Scientist: The target is a DUF6894 domain-containing protein from an unclassified Mesorhizobium, and the binder is a nanobody of 118 residues.
Target: MPTFHFHVDNGEFNPDDEGVDLPDLDAARQEAVRAAGEMINDSKRSFWEHMTPWIMNVTDDRNRLLFTLQFAAKVPSGEALYIPRERETKNPPAEASG
Starting binder: QVQLQESGGGLVQAGGSLRLSCAASGSLSSFYRMGWYRQAPGKEREFVAAILSSGVTSYADSVKGRFTISRDNAKNTVYLQMNSLKPEDTAVYYCAVKRRDNLSEKYWGQGTQVTVSS

Here is the predicted structure of the unmutated complex.
């Protein structure tokens, strides 16, 4: 079973020297998302205090970078209105006439 | 912070079994990684087994098929079931954890001696 390393940089670098055995890349992607969700949720107060992007770099055991997860927030500097995109319609309504 | 206490070590004949326990002072749900490590005299400490918060497990090649890591969240305890023990498994076994909210720190227990006689 291959070994994957889940390195975290949340303003402080936290290497995963030992890694974890998972059957394949799809399993590594799933575990990365689950672990990131747990870690970010447990750190939600300090995330807002520092506003540093939360980064997970996942490697194989030869330090080849397989993928990166990022979680970040931006706060507008002034008033900003959110204008939603127009919803997609499947079919145009049948039109009356006139 | 986190206090860990191992127990269950002892002297056992080759081929025998032992179960190690690691009692944590807090809830296991606060940990991302819980693991067992061992150190034989004159050797470096080495990884044995780990269980992640997701339940995913990993084992060193030397113990695969013989050792099983597990946990009991209600008792805040991590276990290592060691079967088919060999003299080369003789070591001090340590429990260690990493918290989900502070990955920069690893917390260690005091260790428990396992001695396997031939």
């Amino acid at each position: 079973m291959p070994t994957f390393h889940f390195h975290v940089d949340n303003g402080e670098f936290n290497p995963d020297d030992e890694g974890v055995d998972l059957p394949d890349l799809d399993a590594a992607r799933q575990e990365a998302v689950r672990a990131a969700g747990e870690m970010i949720n447990d750190s939600k107060r300090s995330f807002w205090e520092h506003m540093t992007p939360w980064i997970m770099n996942v490697t194989d055991d030869r330090n080849r970078l397989l993928f990166t997860l990022q979680f970040a927030a931006k706060v507008p500097s002034g008033e900003a209105l959110y204008i939603p995109r127009e919803r997609e319609t499947k079919n145009p309504p049948a039109e009356a006439s006139g | 912070q986190v206090q860990l206490q191992e127990s269950g070590g002892g002297l056992v004949q080759a081929g025998g079994s032992l179960r190690l326990s690691c009692a944590a002072s807090g809830s296991l749900s606060s940990f991302y990684r819980m693991g067992w490590y061992r150190q034989a005299p004159g050797k470096e400490r080495e990884f044995v087994a780990a269980i992640l918060s997701s339940g995913v497990t990993s084992y060193a090649d030397s113990v695969k098929g013989r050792f099983t890591i597990s946990r009991d969240n209600a008792k805040n305890t991590v276990y290592l079931q060691m079967n088919s023990l060999k003299p080369e498994d003789t070591a001090v076994y340590y429990c260690a954890v990493k918290r989900r909210d502070n990955l920069s720190e690893k917390y260690w227990g005091q260790g428990t001696q396992v001695t396997v006689s031939s």
Where does the binder sit?

Colleague: On one face of a target helix, from Glu31 to Ser43, and on nearby loops running from Glu12 to Leu22, with Thr3 and Val8 at the edge. The site is rich in acids, with Arg34 a basic exception and Val8, Ala35 and Met39 offering greasy surface. Binder residues are numbered straight along the chain, not by an antibody scheme. One caution covers everything below: structures and outcomes alike are computed by a model, and no assay stands behind them.

Scientist: Take Ser54Arg + Lys98Gln. In the parent sequence, CDR2's Ser54 hydrogen-bonds to target Glu31 and packs against target Arg34, while CDR3's Lys98 only grazes target Pro15. True or false: the variant is predicted to bind less tightly than the parent sequence.

Colleague: True; it is predicted to bind less tightly, so the parent sequence stays. Arg54 gains a salt bridge with target Glu38 but lies close to Arg34, another positive charge, which may offset the gain. Gln98 makes no lasting contact. Elsewhere, binder Arg33 loses its salt bridge with target Glu18. The two substitutions can't be separated.

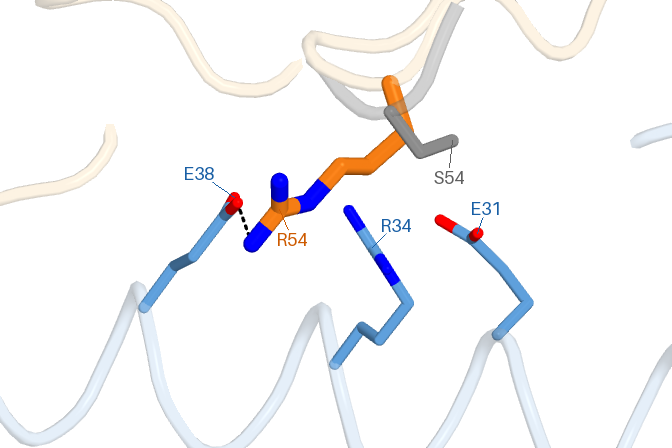
Close-up of Ser54Arg, with the old side chain gray, the new one orange, and target residues Glu31, Arg34 and Glu38 blue. Only one of the repeated predictions is pictured each time, with dashes for its possible hydrogen bonds; the text follows the consensus of the predictions, so the two can differ.

Scientist: Now Ser54Thr + Asp101Ala. Ser54 has the contacts just described, and Asp101 in CDR3 packs against target Asp42. How is the predicted favourability of binding affected?

Colleague: It goes down, by a large margin, and the parent sequence is kept. The model offers no trustworthy placement for this variant, so there are no new contacts to interpret and no way to say which substitution matters more.

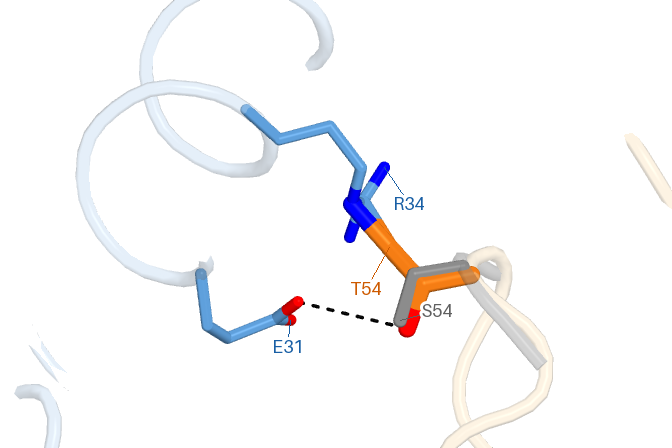
Close-up of Ser54Thr, with target residues Glu31 and Arg34.

Scientist: What about Ser54Gly alone, which removes the side chain that touches Glu31 and Arg34? What happens to predicted binding?

Colleague: It likely goes up, and Gly54 is carried into the parent sequence. Glycine keeps only a faint touch on target Arg34, so the gain doesn't come from added contacts at this position. Perhaps the smallest residue simply suits a tight spot.

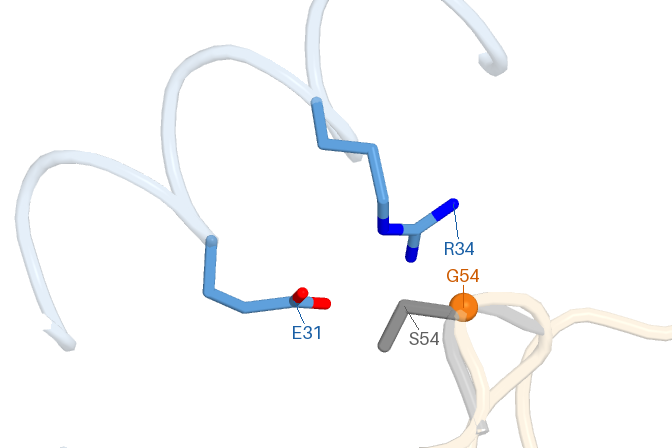
Close-up of Ser54Gly, with target residues Glu31 and Arg34.

Scientist: Next door in CDR2, Ser53 now hydrogen-bonds to target Arg34 and Glu38. In CDR3, Ser104 uses its backbone to hydrogen-bond to target Asn14. True or false: Ser53Arg + Ser104Gly is predicted to bind less tightly than the parent sequence.

Colleague: True, and much less tightly, so neither substitution is kept. The predicted pose is too uncertain to show what Arg53 or Gly104 would touch. A large positive side chain near Arg34 could be unwelcome, but the pair leaves that open.

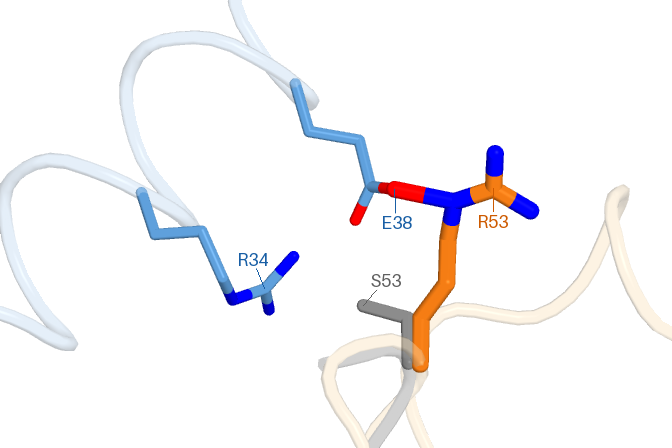
Close-up of Ser53Arg, with target residues Arg34 and Glu38.

Scientist: Ser53Glu + Asp101Ser puts the opposite charge at position 53, where serine bonds to Arg34 and Glu38. Asp101 now just brushes target Asp42. How is the predicted favourability of binding affected?

Colleague: It falls sharply, and the parent sequence is unchanged. Glu53 does form a salt bridge with target Arg34, but the hydrogen bond to Glu38 is gone, and Ser101 finds no stable partner. One possible reason is that another negative charge sits poorly near acidic Glu38. The pair hides each substitution's share.

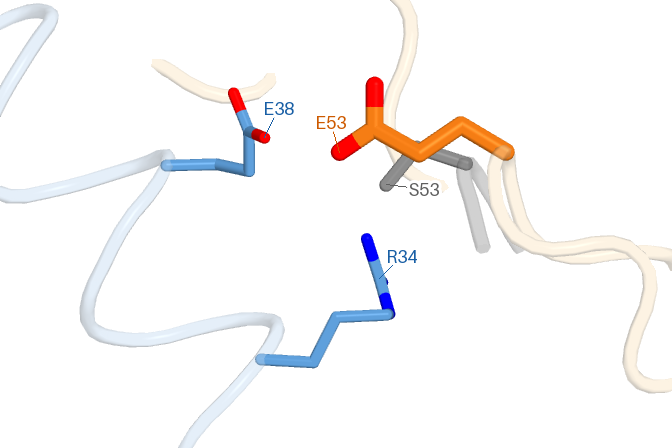
Close-up of Ser53Glu, with target residues Arg34 and Glu38.

Scientist: Consider Arg33Ile + Asp101Glu. CDR1's Arg33 forms a salt bridge with target Glu18, packs on it, and hydrogen-bonds to the backbone of target Gly19. Asp101 still only brushes Asp42. What happens to predicted binding?

Colleague: It likely goes down, and by a lot; the parent sequence stands. No dependable pose emerges. Isoleucine can't replace arginine's positive charge opposite Glu18, which may contribute, though Asp101Glu could also be involved.

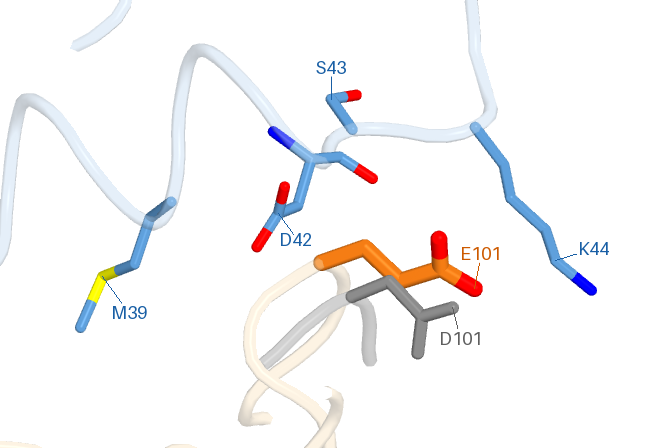
Close-up of Asp101Glu, with target residues Met39, Asp42, Ser43 and Lys44.

Scientist: In Ser58His + Lys98Leu, CDR2's Ser58 starts out packed on target Val20 and Asp21, with a hydrogen bond to Asp21's backbone. Lys98 grazes Pro15. True or false: the variant is predicted to bind less tightly than the parent sequence.

Colleague: True; the model expects weaker binding, and both substitutions are dropped. Yet His58 touches more than serine does: it packs on target Glu18, Gly19, Val20 and Asp21 and hydrogen-bonds to Asp21 and to the backbone of Glu18. Leu98 has no steady contact. Binder Lys106 loses its salt bridge with Glu18, which may be part of the cost.

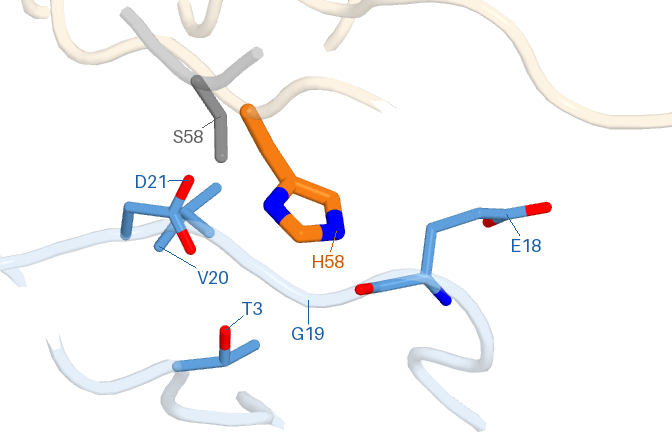
Close-up of Ser58His, with target residues Thr3, Glu18, Gly19, Val20 and Asp21.

Scientist: Tyr32Asn is a single substitution in CDR1, where the tyrosine packs on target Ala35 and Met39. How is the predicted favourability of binding affected?

Colleague: It drops a long way, so Tyr32 remains. Asn32 gains a hydrogen bond to target Glu38 but loses the packing on Ala35 and Met39. Binder Leu103 also loses contact with target Val8 and Asn14. A small polar side chain probably can't replace that packing.

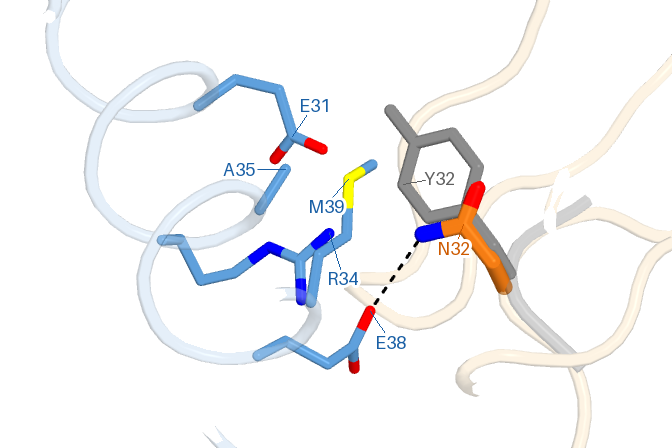
Close-up of Tyr32Asn, with target residues Glu31, Arg34, Ala35, Glu38 and Met39.

Scientist: Arg100Ile removes a charge from CDR3. Arg100 packs on target Glu38 and Asp42 and forms salt bridges with both. What happens to predicted binding?

Colleague: It likely stays put, and the parent sequence keeps its arginine. Ile100 loses both salt bridges but packs on Glu38, Met39 and Asp42. The greasy contact with Met39 may compensate for the lost charge pairing.

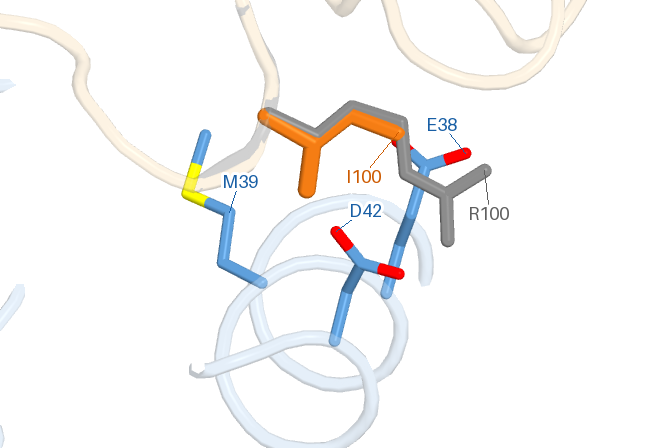
Close-up of Arg100Ile, with target residues Glu38, Met39 and Asp42.

Scientist: Arg33Ser + Gly54Leu alters two loops. Arg33 holds target Glu18 and Gly19's backbone, while Gly54 hardly meets Arg34. True or false: the variant is predicted to bind less tightly than the parent sequence.

Colleague: True, with a large predicted loss, and the parent sequence holds. The pose isn't reliable enough to reveal new contacts. Serine lacks the positive charge that pairs with Glu18, and leucine adds bulk at position 54. Either could hurt, and this variant can't say which.

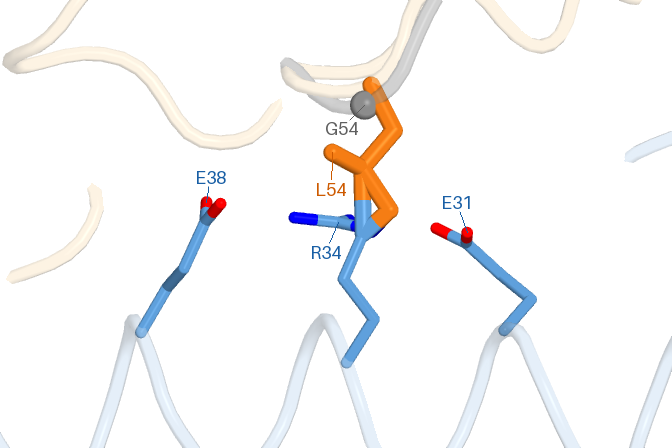
Close-up of Gly54Leu, with target residues Glu31, Arg34 and Glu38.

Scientist: With Leu103Pro, the starting leucine in CDR3 packs on target Val8, Asn14 and Met39. How is the predicted favourability of binding affected?

Colleague: It goes down, so Leu103 stays. Pro103 still packs on Asn14 but no longer reaches Val8 or Met39. Binder Ser104 picks up extra contact with Asn14, evidently not enough to compensate. The likely cost is the lost greasy packing.

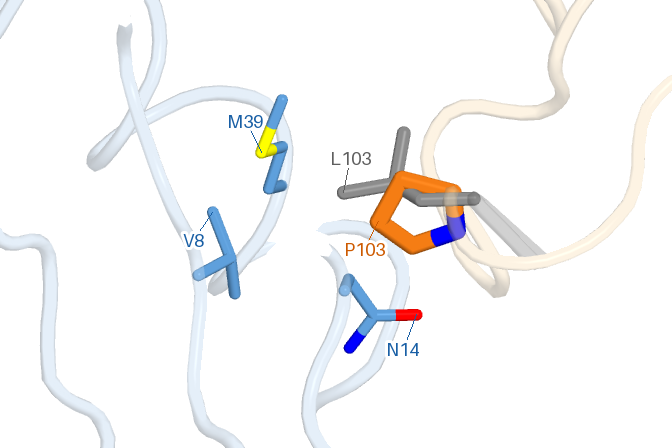
Close-up of Leu103Pro, with target residues Val8, Asn14 and Met39.

Scientist: Tyr32Leu + Ser104Glu swaps the aromatic ring on Ala35 and Met39 for a smaller greasy side chain, and adds a negative charge where Ser104's backbone bonds to Asn14. What happens to predicted binding?

Colleague: It likely goes down, heavily, and the parent sequence is retained. Neither new side chain can be placed with confidence, so the contacts explain nothing here, and the blame can't be divided.

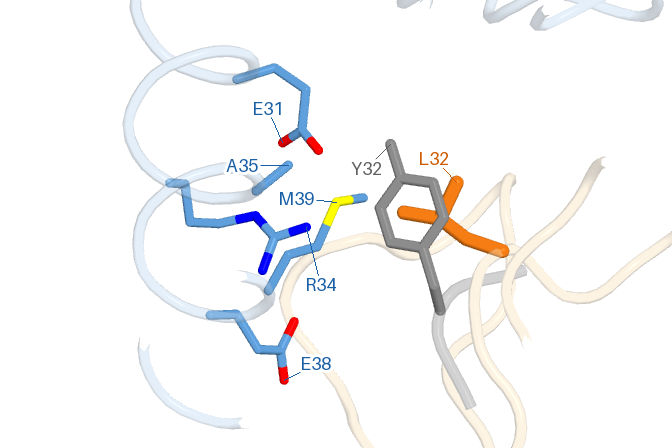
Close-up of Tyr32Leu, with target residues Glu31, Arg34, Ala35, Glu38 and Met39.

Scientist: Ser104Leu tests that CDR3 position alone, starting from the same backbone bond to target Asn14. True or false: the variant is predicted to bind less tightly than the parent sequence.

Colleague: False; predicted binding is roughly equal, and the parent sequence keeps serine. Leu104 loses the listed backbone bond but packs on target Glu12 and Asn14. That new packing may balance the loss.

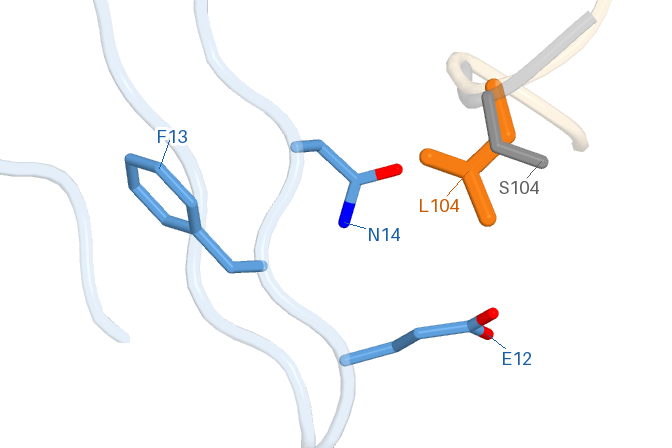
Close-up of Ser104Leu, with target residues Glu12, Phe13 and Asn14.

Scientist: Gly54Asp puts an acid beside target Arg34, which glycine scarcely touches. How is the predicted favourability of binding affected?

Colleague: It falls steeply, and Gly54 stays. Asp54 does make a salt bridge with Arg34, but it also sits near target Glu31, a like charge. Binder Ser58 loses its contacts with Asp21 as well. Repulsion from Glu31 may outweigh the new pairing.

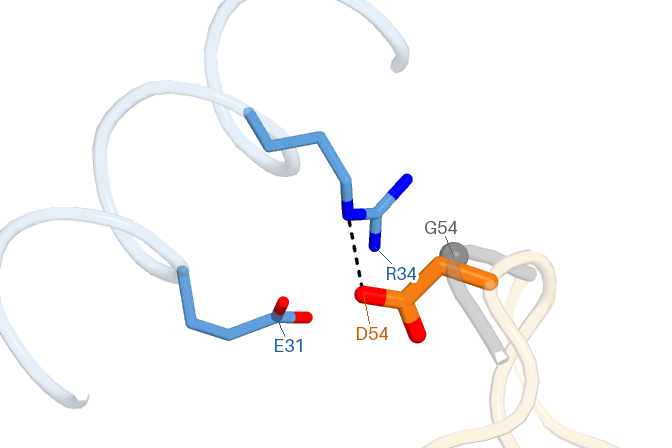
Close-up of Gly54Asp, with target residues Glu31 and Arg34.

Scientist: Arg33Ser + Gly54Glu removes the arginine that pairs with Glu18 and places a longer acid at position 54, where glycine has little contact. What happens to predicted binding?

Colleague: It likely goes down, again by a wide margin, with no change to the parent sequence. The modelled pose is too unsure to read contacts from. Losing the positive charge opposite Glu18 is a plausible factor, but so is the acid near Glu31.

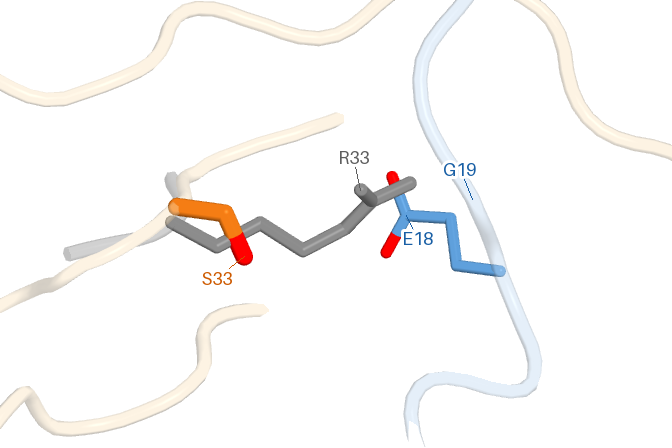
Close-up of Arg33Ser, with target residues Glu18 and Gly19.

Scientist: Ser58Phe + Ser104Glu replaces the serine that packs on Val20 and Asp21 and bonds to Asp21's backbone. It also revisits Ser104, whose backbone bonds to Asn14. True or false: the variant is predicted to bind less tightly than the parent sequence.

Colleague: True, far less tightly, and the parent sequence is kept. There is no firm pose for Phe58 or Glu104. Phenylalanine has no charge or hydrogen-bonding group to offer Asp21, which may matter, but the pair doesn't isolate it.

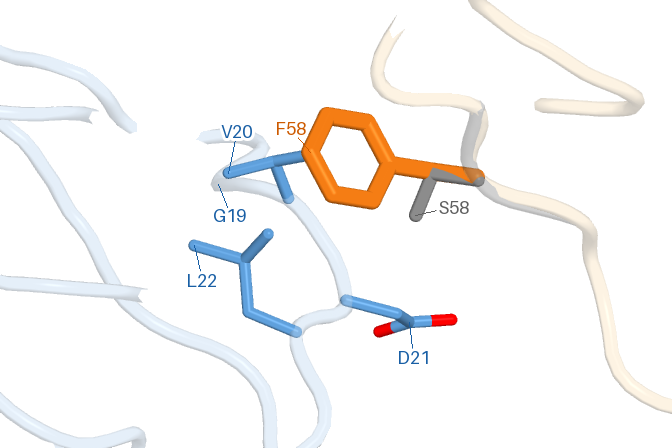
Close-up of Ser58Phe laid onto the earlier design's pose, with target residues Gly19, Val20, Asp21 and Leu22.

Scientist: Then take Ser104Glu by itself, with serine's backbone bond to Asn14 as the starting point. How is the predicted favourability of binding affected?

Colleague: It goes down, though less severely than in the two pairs that include it. Ser104 stays. Glu104 keeps the backbone bond to Asn14, so that isn't the problem. A negative charge near target Glu12 is a possible one.

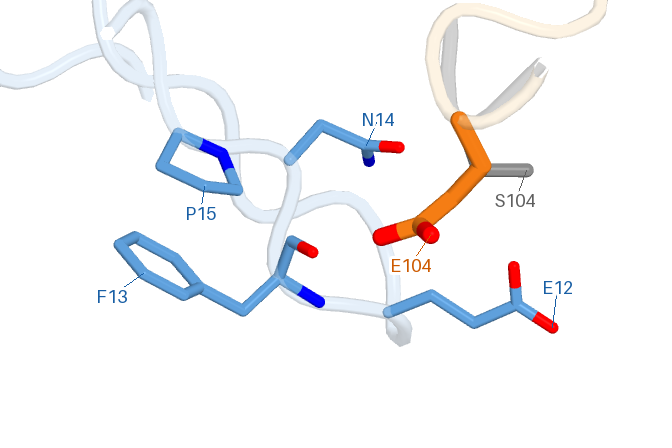
Close-up of Ser104Glu, with target residues Glu12, Phe13, Asn14 and Pro15.

Scientist: Ser58Lys + Arg100Lys brings in two lysines. Ser58 packs on Val20 and Asp21 and bonds to Asp21's backbone; Arg100 forms salt bridges with Glu38 and Asp42. What happens to predicted binding?

Colleague: It likely goes up, and both lysines join the parent sequence. Lys58 forms a salt bridge with target Asp21, hydrogen-bonds to Thr3, and packs on Gly19, Val20 and Asp21. Lys100 keeps the salt bridge with Glu38, loses the one with Asp42, and adds packing on Met39. Lys58's positive charge beside Asp21 is a likely help, but the pair shares the credit.

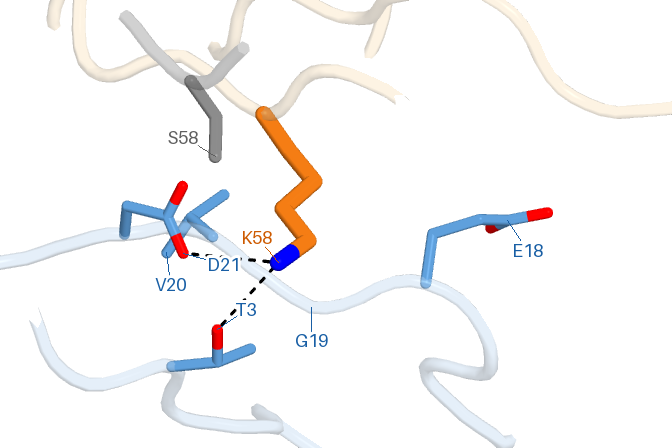
Close-up of Ser58Lys, with target residues Thr3, Glu18, Gly19, Val20 and Asp21.

Scientist: Tyr32Glu + Arg33Lys changes neighbours in CDR1. Tyr32 packs on Ala35 and Met39; Arg33 now forms salt bridges with target Asp16 and Glu18 and bonds to Gly19's backbone. True or false: the variant is predicted to bind less tightly than the parent sequence.

Colleague: False; it is predicted to bind more tightly, and both substitutions are carried forward. Glu32 forms a salt bridge with target Arg34 and still packs on Met39, despite lying near acidic Glu31 and Glu38. Lys33 keeps both salt bridges but not the Gly19 bond. The new pairing with Arg34 may help, though neither substitution is tested alone.

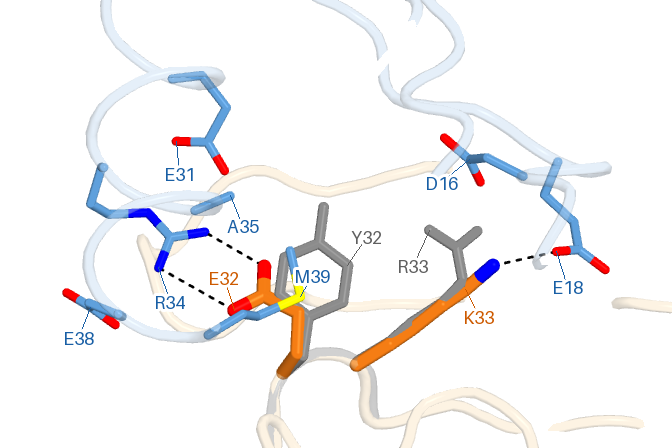
Close-up of Tyr32Glu + Arg33Lys, with target residues Asp16, Glu18, Glu31, Arg34, Ala35, Glu38 and Met39.

Scientist: So which design ends up best?

Colleague: This one, carrying Tyr32Glu + Arg33Lys + Ser54Gly + Ser58Lys + Arg100Lys, and predicted to bind far better than the start.
Best design: QVQLQESGGGLVQAGGSLRLSCAASGSLSSFEKMGWYRQAPGKEREFVAAILSGGVTKYADSVKGRFTISRDNAKNTVYLQMNSLKPEDTAVYYCAVKRKDNLSEKYWGQGTQVTVSS

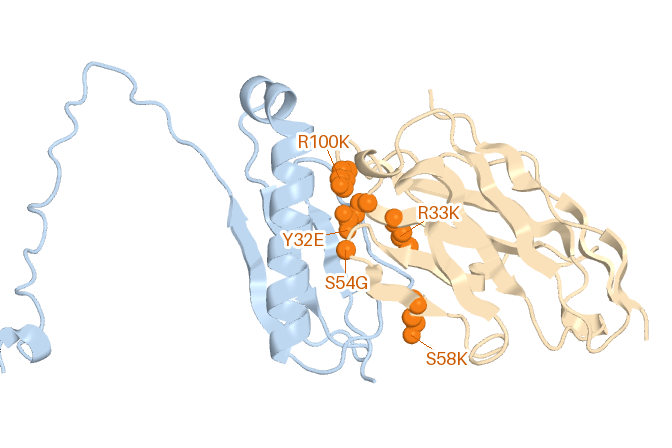
The whole final complex, with the target pale blue, the binder pale orange, and the side chains that differ from the start shown as orange spheres.

Scientist: What does this target want from a binder?

Colleague: The predictions favor positive charge facing its acids. At position 33, arginine or lysine pairs with Glu18, while every variant with serine or isoleucine there does far worse, always alongside a second substitution. Lysine at 58 suits Asp21, though its gain is shared with Lys100. Position 100 is more tolerant, since isoleucine alone roughly matches arginine.

Position 103 favors leucine, which packs on Val8 and Met39. Position 32 wants a side chain that engages the helix: tyrosine packs there, glutamate pairs with Arg34, and asparagine does poorly. Position 54 favors glycine; every larger residue tried on either parent sequence does worse, and the acid aspartate fails even alone. At 104, serine or leucine is acceptable, but glutamate is best avoided.

Positions 53 and 101 are best left as serine and aspartate for now, since every change there comes in a pair that fares far worse. The broader caution is that one new salt bridge doesn't guarantee a better prediction: the charge must also suit its other neighbours.